# Substitutions in a minibinder against a plant RING-type E3 ubiquitin transferase

The target was a RING-type E3 ubiquitin transferase from Pentapetalae, and the sequence used may be a single domain of it. The site was a mostly helical surface bearing aromatic, aliphatic and basic side chains.

Target sequence: MVSGSALSAAAKQAEQLRKDGNIYFKKDRFGAAIDAYTEAITLCPNVPVYWTNRALCHRRRNDWLKVEEDCRRAIQIDCSSVKVIFFHFLFRLC

Starting minibinder, 79 residues: MSKTEKKIQKLMEKLFPLIGGPIDKILETIGEILDLLVGEPPKIIFKYLDKLEEFVNKVKSKKVKQKILDKLSDFIAKQ

Predicted complex (target, then binder):
């Protein structure tokens, strides 16, 4: 079981990876963004924004199966999150 | 009703008459609604997302609908 100090360090690293992924996303580098968000998910799998951000990358690549998979995981984590609610709305419109 | 919700409702009322109108006004109005909604409780968010879905379902142009979906996608990425 991971200690509280190790969890804090992993959370900080995962958040930096999310920020890196956001930079890649803004530059339309969706493969690199996916890699960054995937590593963030590996460190902290229960943060819904990591999954929804990766799903947005898959949407830009028209990989709808992976969009659905990541959206489903985000909903399982927190169906009341603002970003998850808006992402679910986007998926419903499609 | 809060001051913010009243503003959201006024923007929704402006949005529906824009069907078939200028796409820039449609996108601007939707962006304003989304910006205000993000700070509201989930109950209010769901209420106005249902109204936005009703609007999108009335849009006949696939090109206009796609631009709305793109704007929503960009909004979500920034959150």
């Amino acid at each position: 079981m991971v200690s509280g100090s190790a969890l804090s360090a992993a959370a900080k690293q995962a958040e930096q990876l999310r920020k890196d992924g956001n930079i890649y996303f803004k530059k339309d580098r969706f493969g690199a963004a996916i890699d960054a968000y995937t590593e963030a998910i590996t460190l902290c799998p229960n943060v819904p924004v990591y999954w929804t951000n990766r799903a947005l990358c898959h949407r830009r690549r028209n990989d709808w199966l992976k969009v659905e998979e990541d959206c489903r995981r985000a909903i399982q984590i927190d169906c009341s999150s603002v970003k998850v609610i808006f992402f679910h709305f986007l998926f419903r419109l499609c | 009703m809060s001051k913010t919700e009243k503003k959201i409702q006024k923007l929704m009322e402006k949005l529906f008459p824009l069907i078939g109108g200028p796409i820039d006004k449609i996108l601007e109005t939707i962006g304003e609604i989304l910006d205000l909604l993000v700070g509201e409780p989930p109950k209010i968010i769901f209420k106005y997302l249902d109204k936005l879905e009703e609007f999108v379902n009335k849009v006949k142009s696939k090109k206009v609908k796609q631009k709305i979906l793109d704007k929503l996608s960009d909004f979500i990425a920034k959150q």

All structures here were modeled, so every effect on binding is a prediction and not a measurement. The starting design, which could not be placed on the target with confidence, served as the first lead.

## Trial 1: Leu52→Tyr + Leu72→Tyr

These substitutions, in binder helices 3 and 4, were predicted to be neutral. The binder still lacked a reliable pose, so no contacts could be assigned to either tyrosine. The current lead stayed.

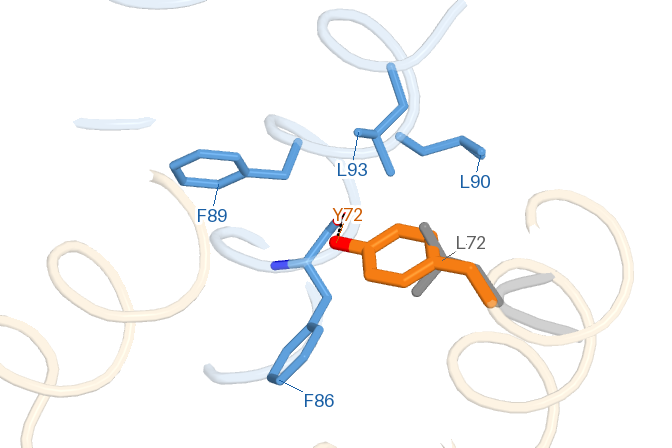
Leu72→Tyr near target Phe86, Phe89, Leu90 and Leu93, with the old binder overlaid on the new pose (old side chain gray, new orange, target residues blue). These views use one predicted model apiece and draw its polar contacts as dashes; the discussion ignores those that don't recur across predictions.

## Trial 2: Pro42→Gln + Val56→Tyr

Computed binding went up with this pair in helix 3, and it became the current lead. A defined pose emerged: Gln42 hydrogen-bonded to the backbone of target Ser80 and lay against Ile85, while Tyr56 rested on target Leu93. Glutamine offers hydrogen-bond donors that proline lacks, and tyrosine covers more surface than valine. Either could have helped settle the helix.

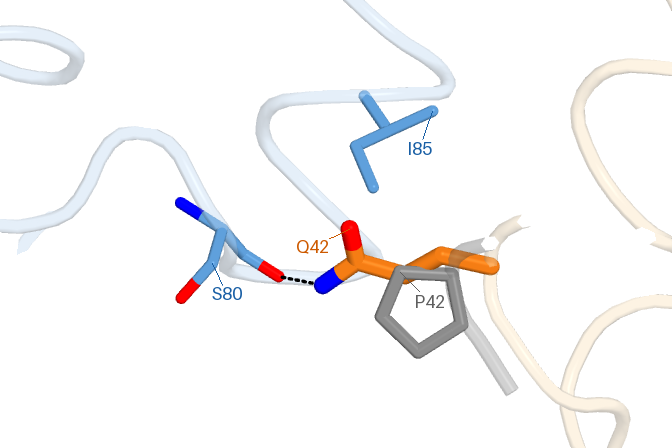
Pro42→Gln with target Ser80 and Ile85.

## Trial 3: Lys78→Asn

This helix 4 substitution left computed binding about the same and was not kept. Lys78 had made no consistent contact, and Asn78 only grazed target Lys26. Removing a positive charge near a lysine seemed to bring little here.

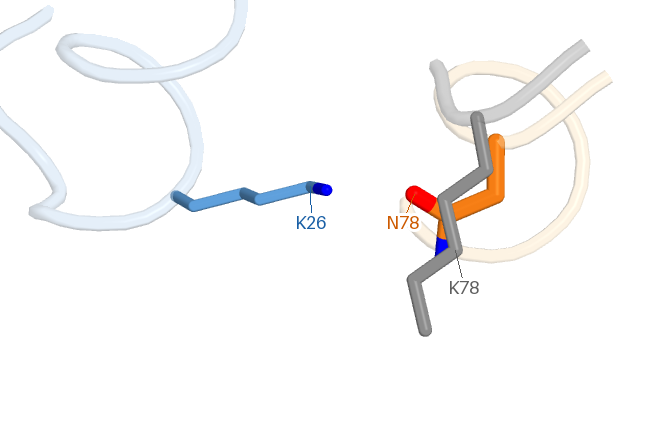
Lys78→Asn with target Lys26.

## Trial 4: Phe75→Trp + Ala77→Ile

The calculation favored these helix 4 substitutions, and both were carried forward. Trp75 packed against target Phe86, as the phenylalanine had. Ala77 had reached only target Phe25, whereas Ile77 also met Asn22, Asn53 and Leu56, suggesting that it filled a recess better. Binder Asp70 gained a salt bridge and Ser73 a hydrogen bond, both to target Arg59, while Ile76 left target Phe87. Neither substitution was tested alone.

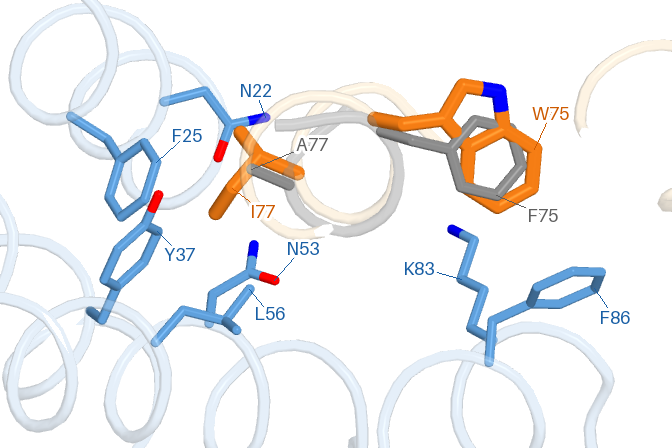
Ala77→Ile and Phe75→Trp with target Asn22, Phe25, Asn53, Leu56 and Phe86.

## Trial 5: Leu69→Asp + Gln79→Asn

No clear change in binding was predicted for this pair, in helix 4 and the terminal loop, and it was dropped. Position 69 traded packing on target Leu90 and Leu93 for a salt bridge to Arg59, but binder Asp70 and Ser73 lost their bonds to that arginine. Gln79 had packed against target Lys83 and made a backbone hydrogen bond to it, whereas Asn79 only brushed it. Gains and losses may have canceled.

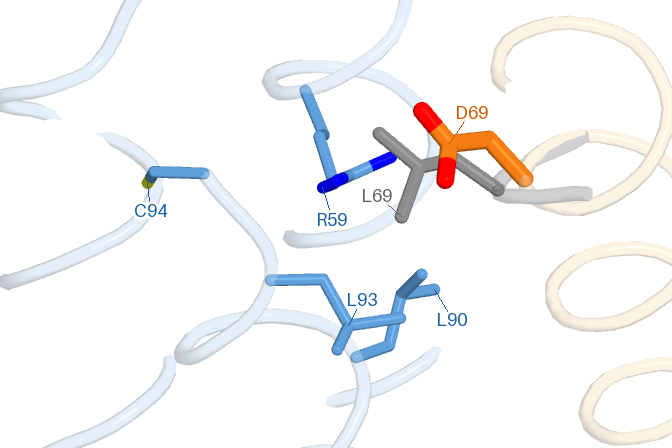
Leu69→Asp with target Arg59, Leu90, Leu93 and Cys94.

## Trial 6: Ser73→Gly

Removing this helix 4 side chain was predicted to boost binding greatly, and the variant became the current lead. Ser73 had hydrogen-bonded to target Arg59, while Gly73 made only faint contact with target Leu56 and Leu90. Binder Ile76 regained target Phe87, and Leu69 left Leu90. Glycine usually destabilizes helices, but here it probably let the helix sit closer to the target, which could have outweighed the lost hydrogen bond.

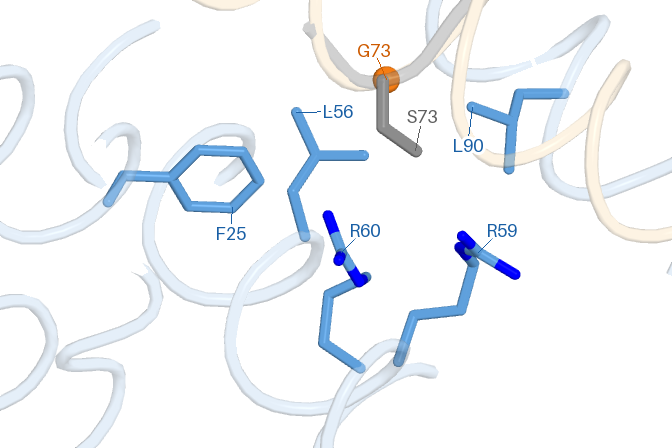
Ser73→Gly with target Leu56, Arg59 and Leu90.

## Trial 7: Leu37→Arg

Computed binding fell sharply with this helix 2 substitution, which was rejected. Arg37 still lay against target Phe86, as leucine had, but neighboring Val38 lost target Val82 and Phe86. Binder Asp70 gained packing on target Arg60. A positive charge was probably a poor match for this hydrophobic patch on an already basic surface.

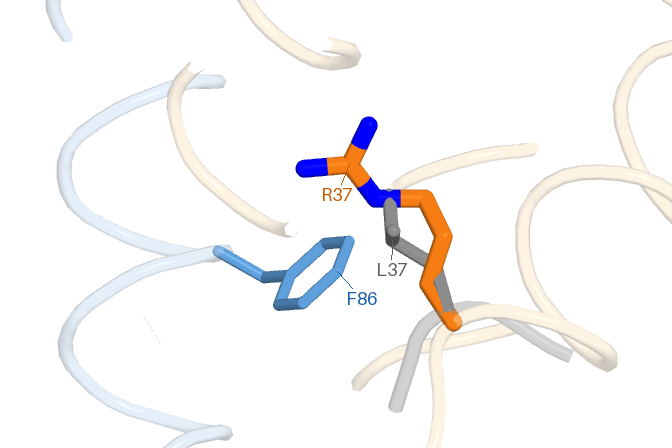
Leu37→Arg with target Phe86.

## Trial 8: Leu37→Met

Methionine at this position was predicted to be neutral, so the current lead stood. It kept leucine's contact with target Phe86, although binder Val38 lost that ring and Asp50 lost its salt bridge to target Arg92. The contrast with arginine suggested that position 37 could accept a flexible chain if it was nonpolar.

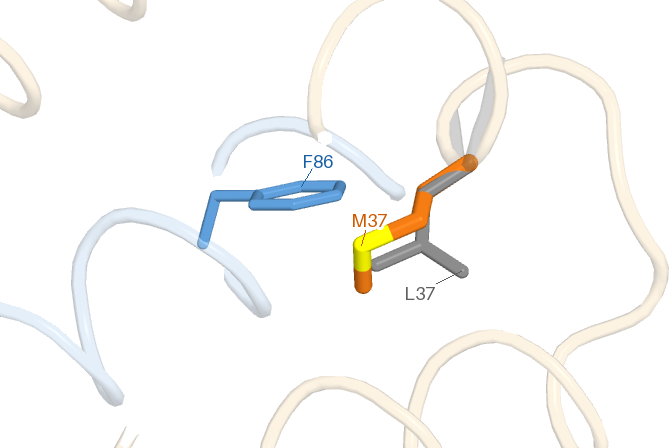
Leu37→Met with target Phe86.

## Trial 9: Leu72→Tyr

On its own, this helix 4 substitution was strongly disfavored by the calculation and was discarded. Leu72 had nestled against target Phe89 and Leu90, and with tyrosine the binder could no longer be placed reliably. The rigid, hydroxyl-bearing ring was probably too bulky for that space. In trial 1 there had been no established pose for it to disrupt.

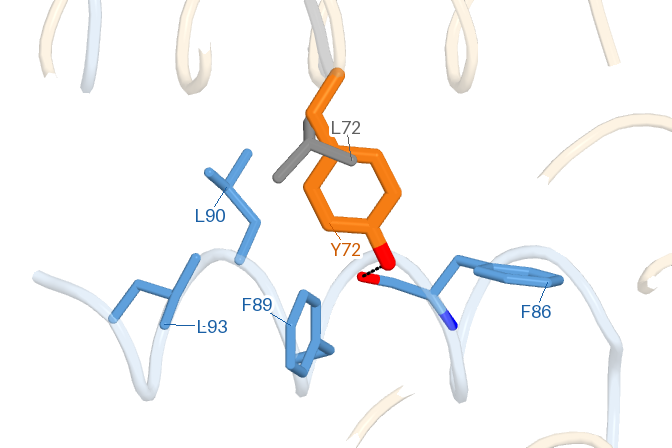
Leu72→Tyr with target Phe86, Phe89, Leu90 and Leu93.

## Trial 10: Leu52→Ile

Computed binding held steady with this helix 3 substitution, and it was not adopted. Both isomers packed against target Phe89. Binder Leu69 and Asp70 picked up target Leu90 and Arg60, respectively, while Leu37 and Val38 came away from Phe86. Either aliphatic shape appeared to serve.

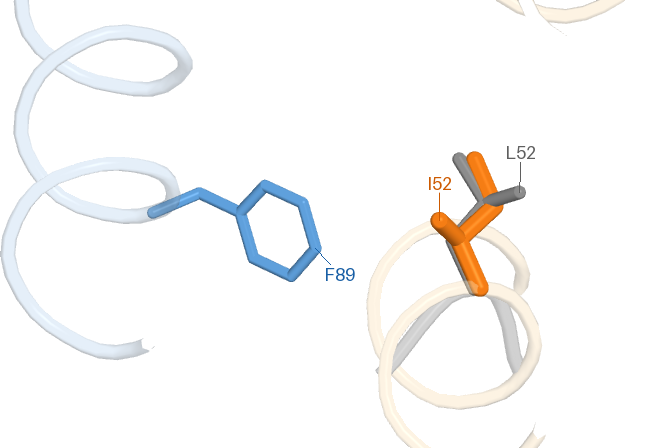
Leu52→Ile with target Phe89.

## Trial 11: Leu37→Trp + Leu72→Val

This pair was predicted to be highly deleterious and was set aside. The leucines had covered target Phe86 from helix 2 and Phe89 and Leu90 from helix 4, and the variant had no dependable pose. Tryptophan may have crowded the interface, valine may have left a gap, or both.

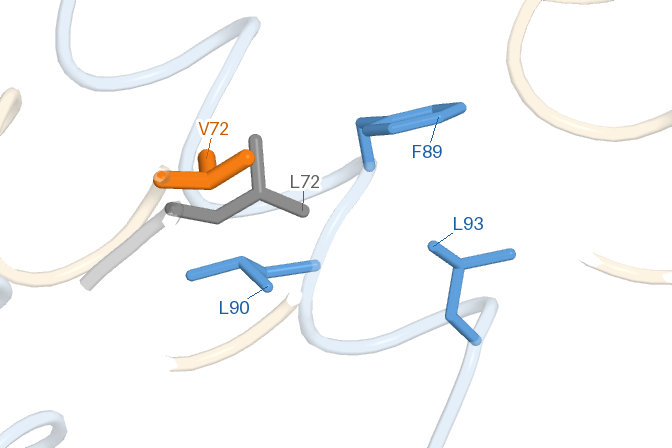
Leu72→Val with target Phe89, Leu90 and Leu93.

## Trial 12: Leu34→Met

The calculation showed no real preference for this helix 2 substitution, and the current lead was retained. Met34 took over leucine's contact with target Phe86, consistent with their similar size and hydrophobicity. Binder Val38 lost target Val82, and Glu53 lost target Phe89, at no apparent cost.

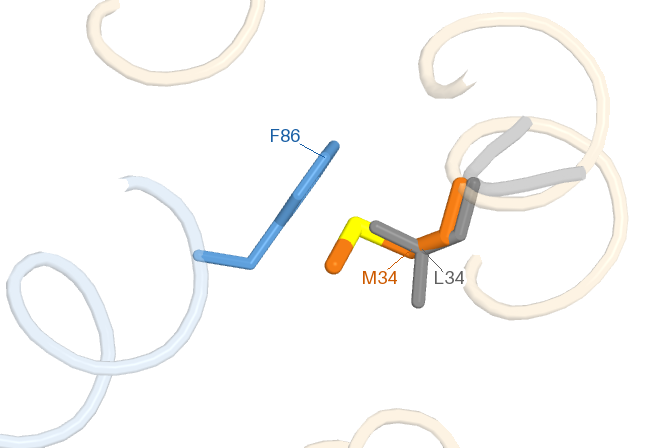
Leu34→Met with target Phe86.

## Trial 13: Tyr56→Leu + Ile77→Ala

Together, these substitutions were predicted to diminish binding greatly, and neither was kept. The binder's new Leu56 still reached target Leu93. Ala77 retained only target Phe25, giving up isoleucine's packing on Asn22, Asn53 and Leu56 and a backbone hydrogen bond to Asn22. Binder Asp50 also lost its salt bridge to target Arg92, though Ile45 and Leu69 gained target Val82 and Leu90. Emptying the recess at position 77 was a plausible cause, in line with trial 4, but losing the tyrosine could also have mattered.

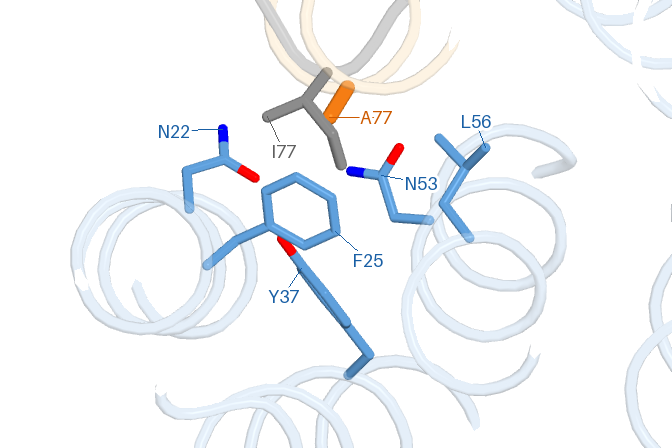
Ile77→Ala with target Asn22, Phe25, Asn53 and Leu56.

## Trial 14: Gln66→Glu + Lys78→Asn

These helix 4 substitutions were predicted to be beneficial, and the variant became the current lead. Gln66 had only skimmed target Arg59, whereas Glu66 formed a salt bridge with it. Asn78 hydrogen-bonded to target Lys26, which the lysine had scarcely reached. Binder Asp70 gained packing on target Arg60, while Val38 and Glu53 lost target Val82 and Phe89.

Both substitutions made the binder more negative opposite basic residues, a likely source of the gain. Lys78→Asn alone had been predicted to be neutral, but in an earlier lead, so the credit could not be given to Glu66 alone.

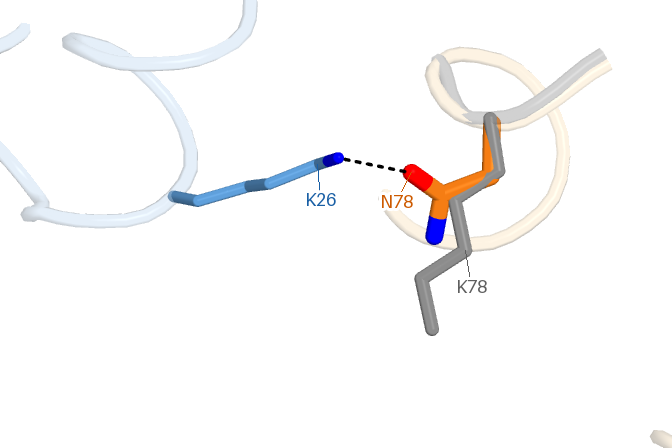
Lys78→Asn with target Lys26.

## Trial 15: Leu34→Ile + Gln42→Met

Computed binding went down with this pair, and the current lead was unchanged. Ile34 stayed on target Phe86. Met42 lay against target Ser80 and Ile85 but could not make glutamine's hydrogen bond to the Ser80 backbone. Binder Val38 shifted from target Phe86 to Val82, and Leu69 gained target Cys94. The missing hydrogen bond or isoleucine's different branching could have been responsible.

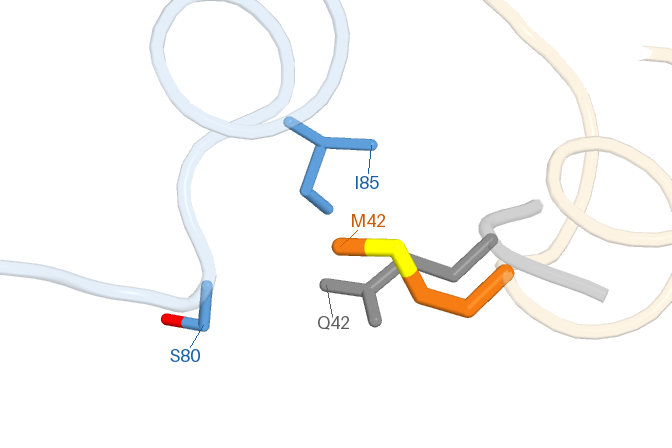
Gln42→Met with target Ser80 and Ile85.

## Trial 16: Leu34→Ser + Gly73→Asn

The calculation heavily disfavored this combination, and it was not taken forward. Ser34 still touched target Phe86, but binder Val38 and Ile45 lost it, and Asp70 lost its packing on target Arg60. Asn73 pressed against target Leu56 and Leu90 and hydrogen-bonded to Arg59. Binder Leu69 gained Leu90, and Ile76 gained packing and a backbone hydrogen bond with target Lys83.

The added contacts did not explain the outcome. Asparagine may have held the helix away, as serine seemed to before trial 6, and the small, polar Ser34 may have weakened the cluster around Phe86.

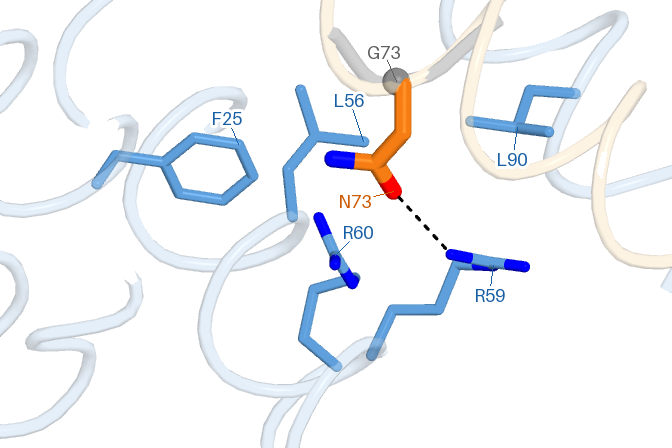
Gly73→Asn with target Leu56, Arg59 and Leu90.

## Trial 17: Leu72→Met

Binding was predicted to be essentially unchanged, and Leu72 was retained. Met72 preserved the packing on target Phe89 and Leu90, and binder Glu53 regained Phe89. Unlike tyrosine, a flexible chain of roughly leucine's volume appeared to fit.

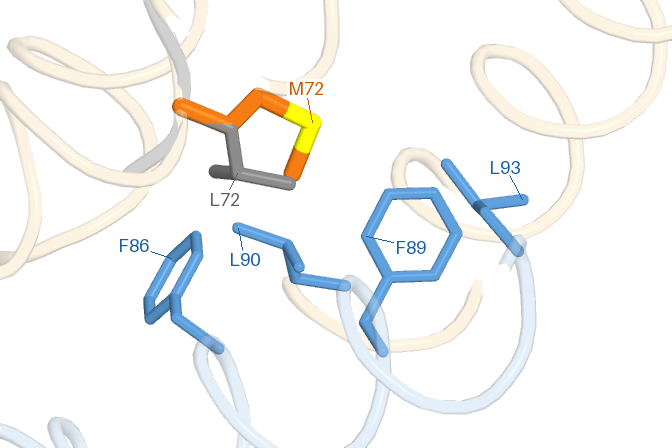
Leu72→Met with target Phe86, Phe89, Leu90 and Leu93.

## The final design

The best design came from trial 14 and carried Pro42→Gln + Val56→Tyr + Gln66→Glu + Ser73→Gly + Phe75→Trp + Ala77→Ile + Lys78→Asn. It was predicted to bind far better than the start, with a confidently modeled interface.

Final sequence: MSKTEKKIQKLMEKLFPLIGGPIDKILETIGEILDLLVGEPQKIIFKYLDKLEEFYNKVKSKKVKEKILDKLGDWIINQ

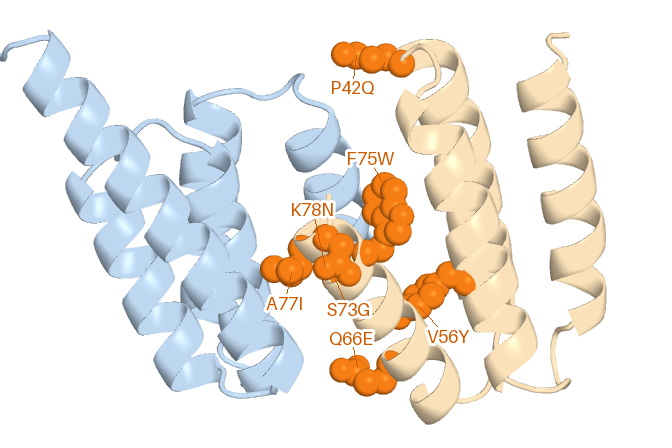
The final complex, with the target pale blue, the binder pale orange and side chains that differ from the start as orange spheres.

## What this target wants from a binder

The predictions favored hydrophobic cover for the target's aromatic helix. Binder Leu34, Leu37, Val38, Ile45, Leu49, Trp75 and Ile76 surrounded target Phe86, while Leu72 met Phe89 and Leu90, and Tyr56 and Leu69 met Leu93. Medium-sized nonpolar chains suited positions 34, 37 and 72, each of which tolerated methionine. On helix 4, the calculation favored glycine at 73 and, in paired substitutions, isoleucine at 77 against target Asn22, Phe25, Asn53 and Leu56.

Around this core, the favored design set acids against the target's arginines: Asp50 and Glu53 at Arg92, Glu66 and Asp70 at Arg59, and Asp70 and Asp74 at Arg60. Binder Gln42 and Asn78 supplied hydrogen bonds to the target's Ser80 backbone and Lys26.

The predictions argued against arginine at 37, tyrosine at 72 and serine at 73. With less certainty, because they were tested in pairs, they also disfavored isoleucine or serine at 34, tryptophan at 37, methionine at 42, leucine at 56, valine at 72, asparagine at 73 and alanine at 77.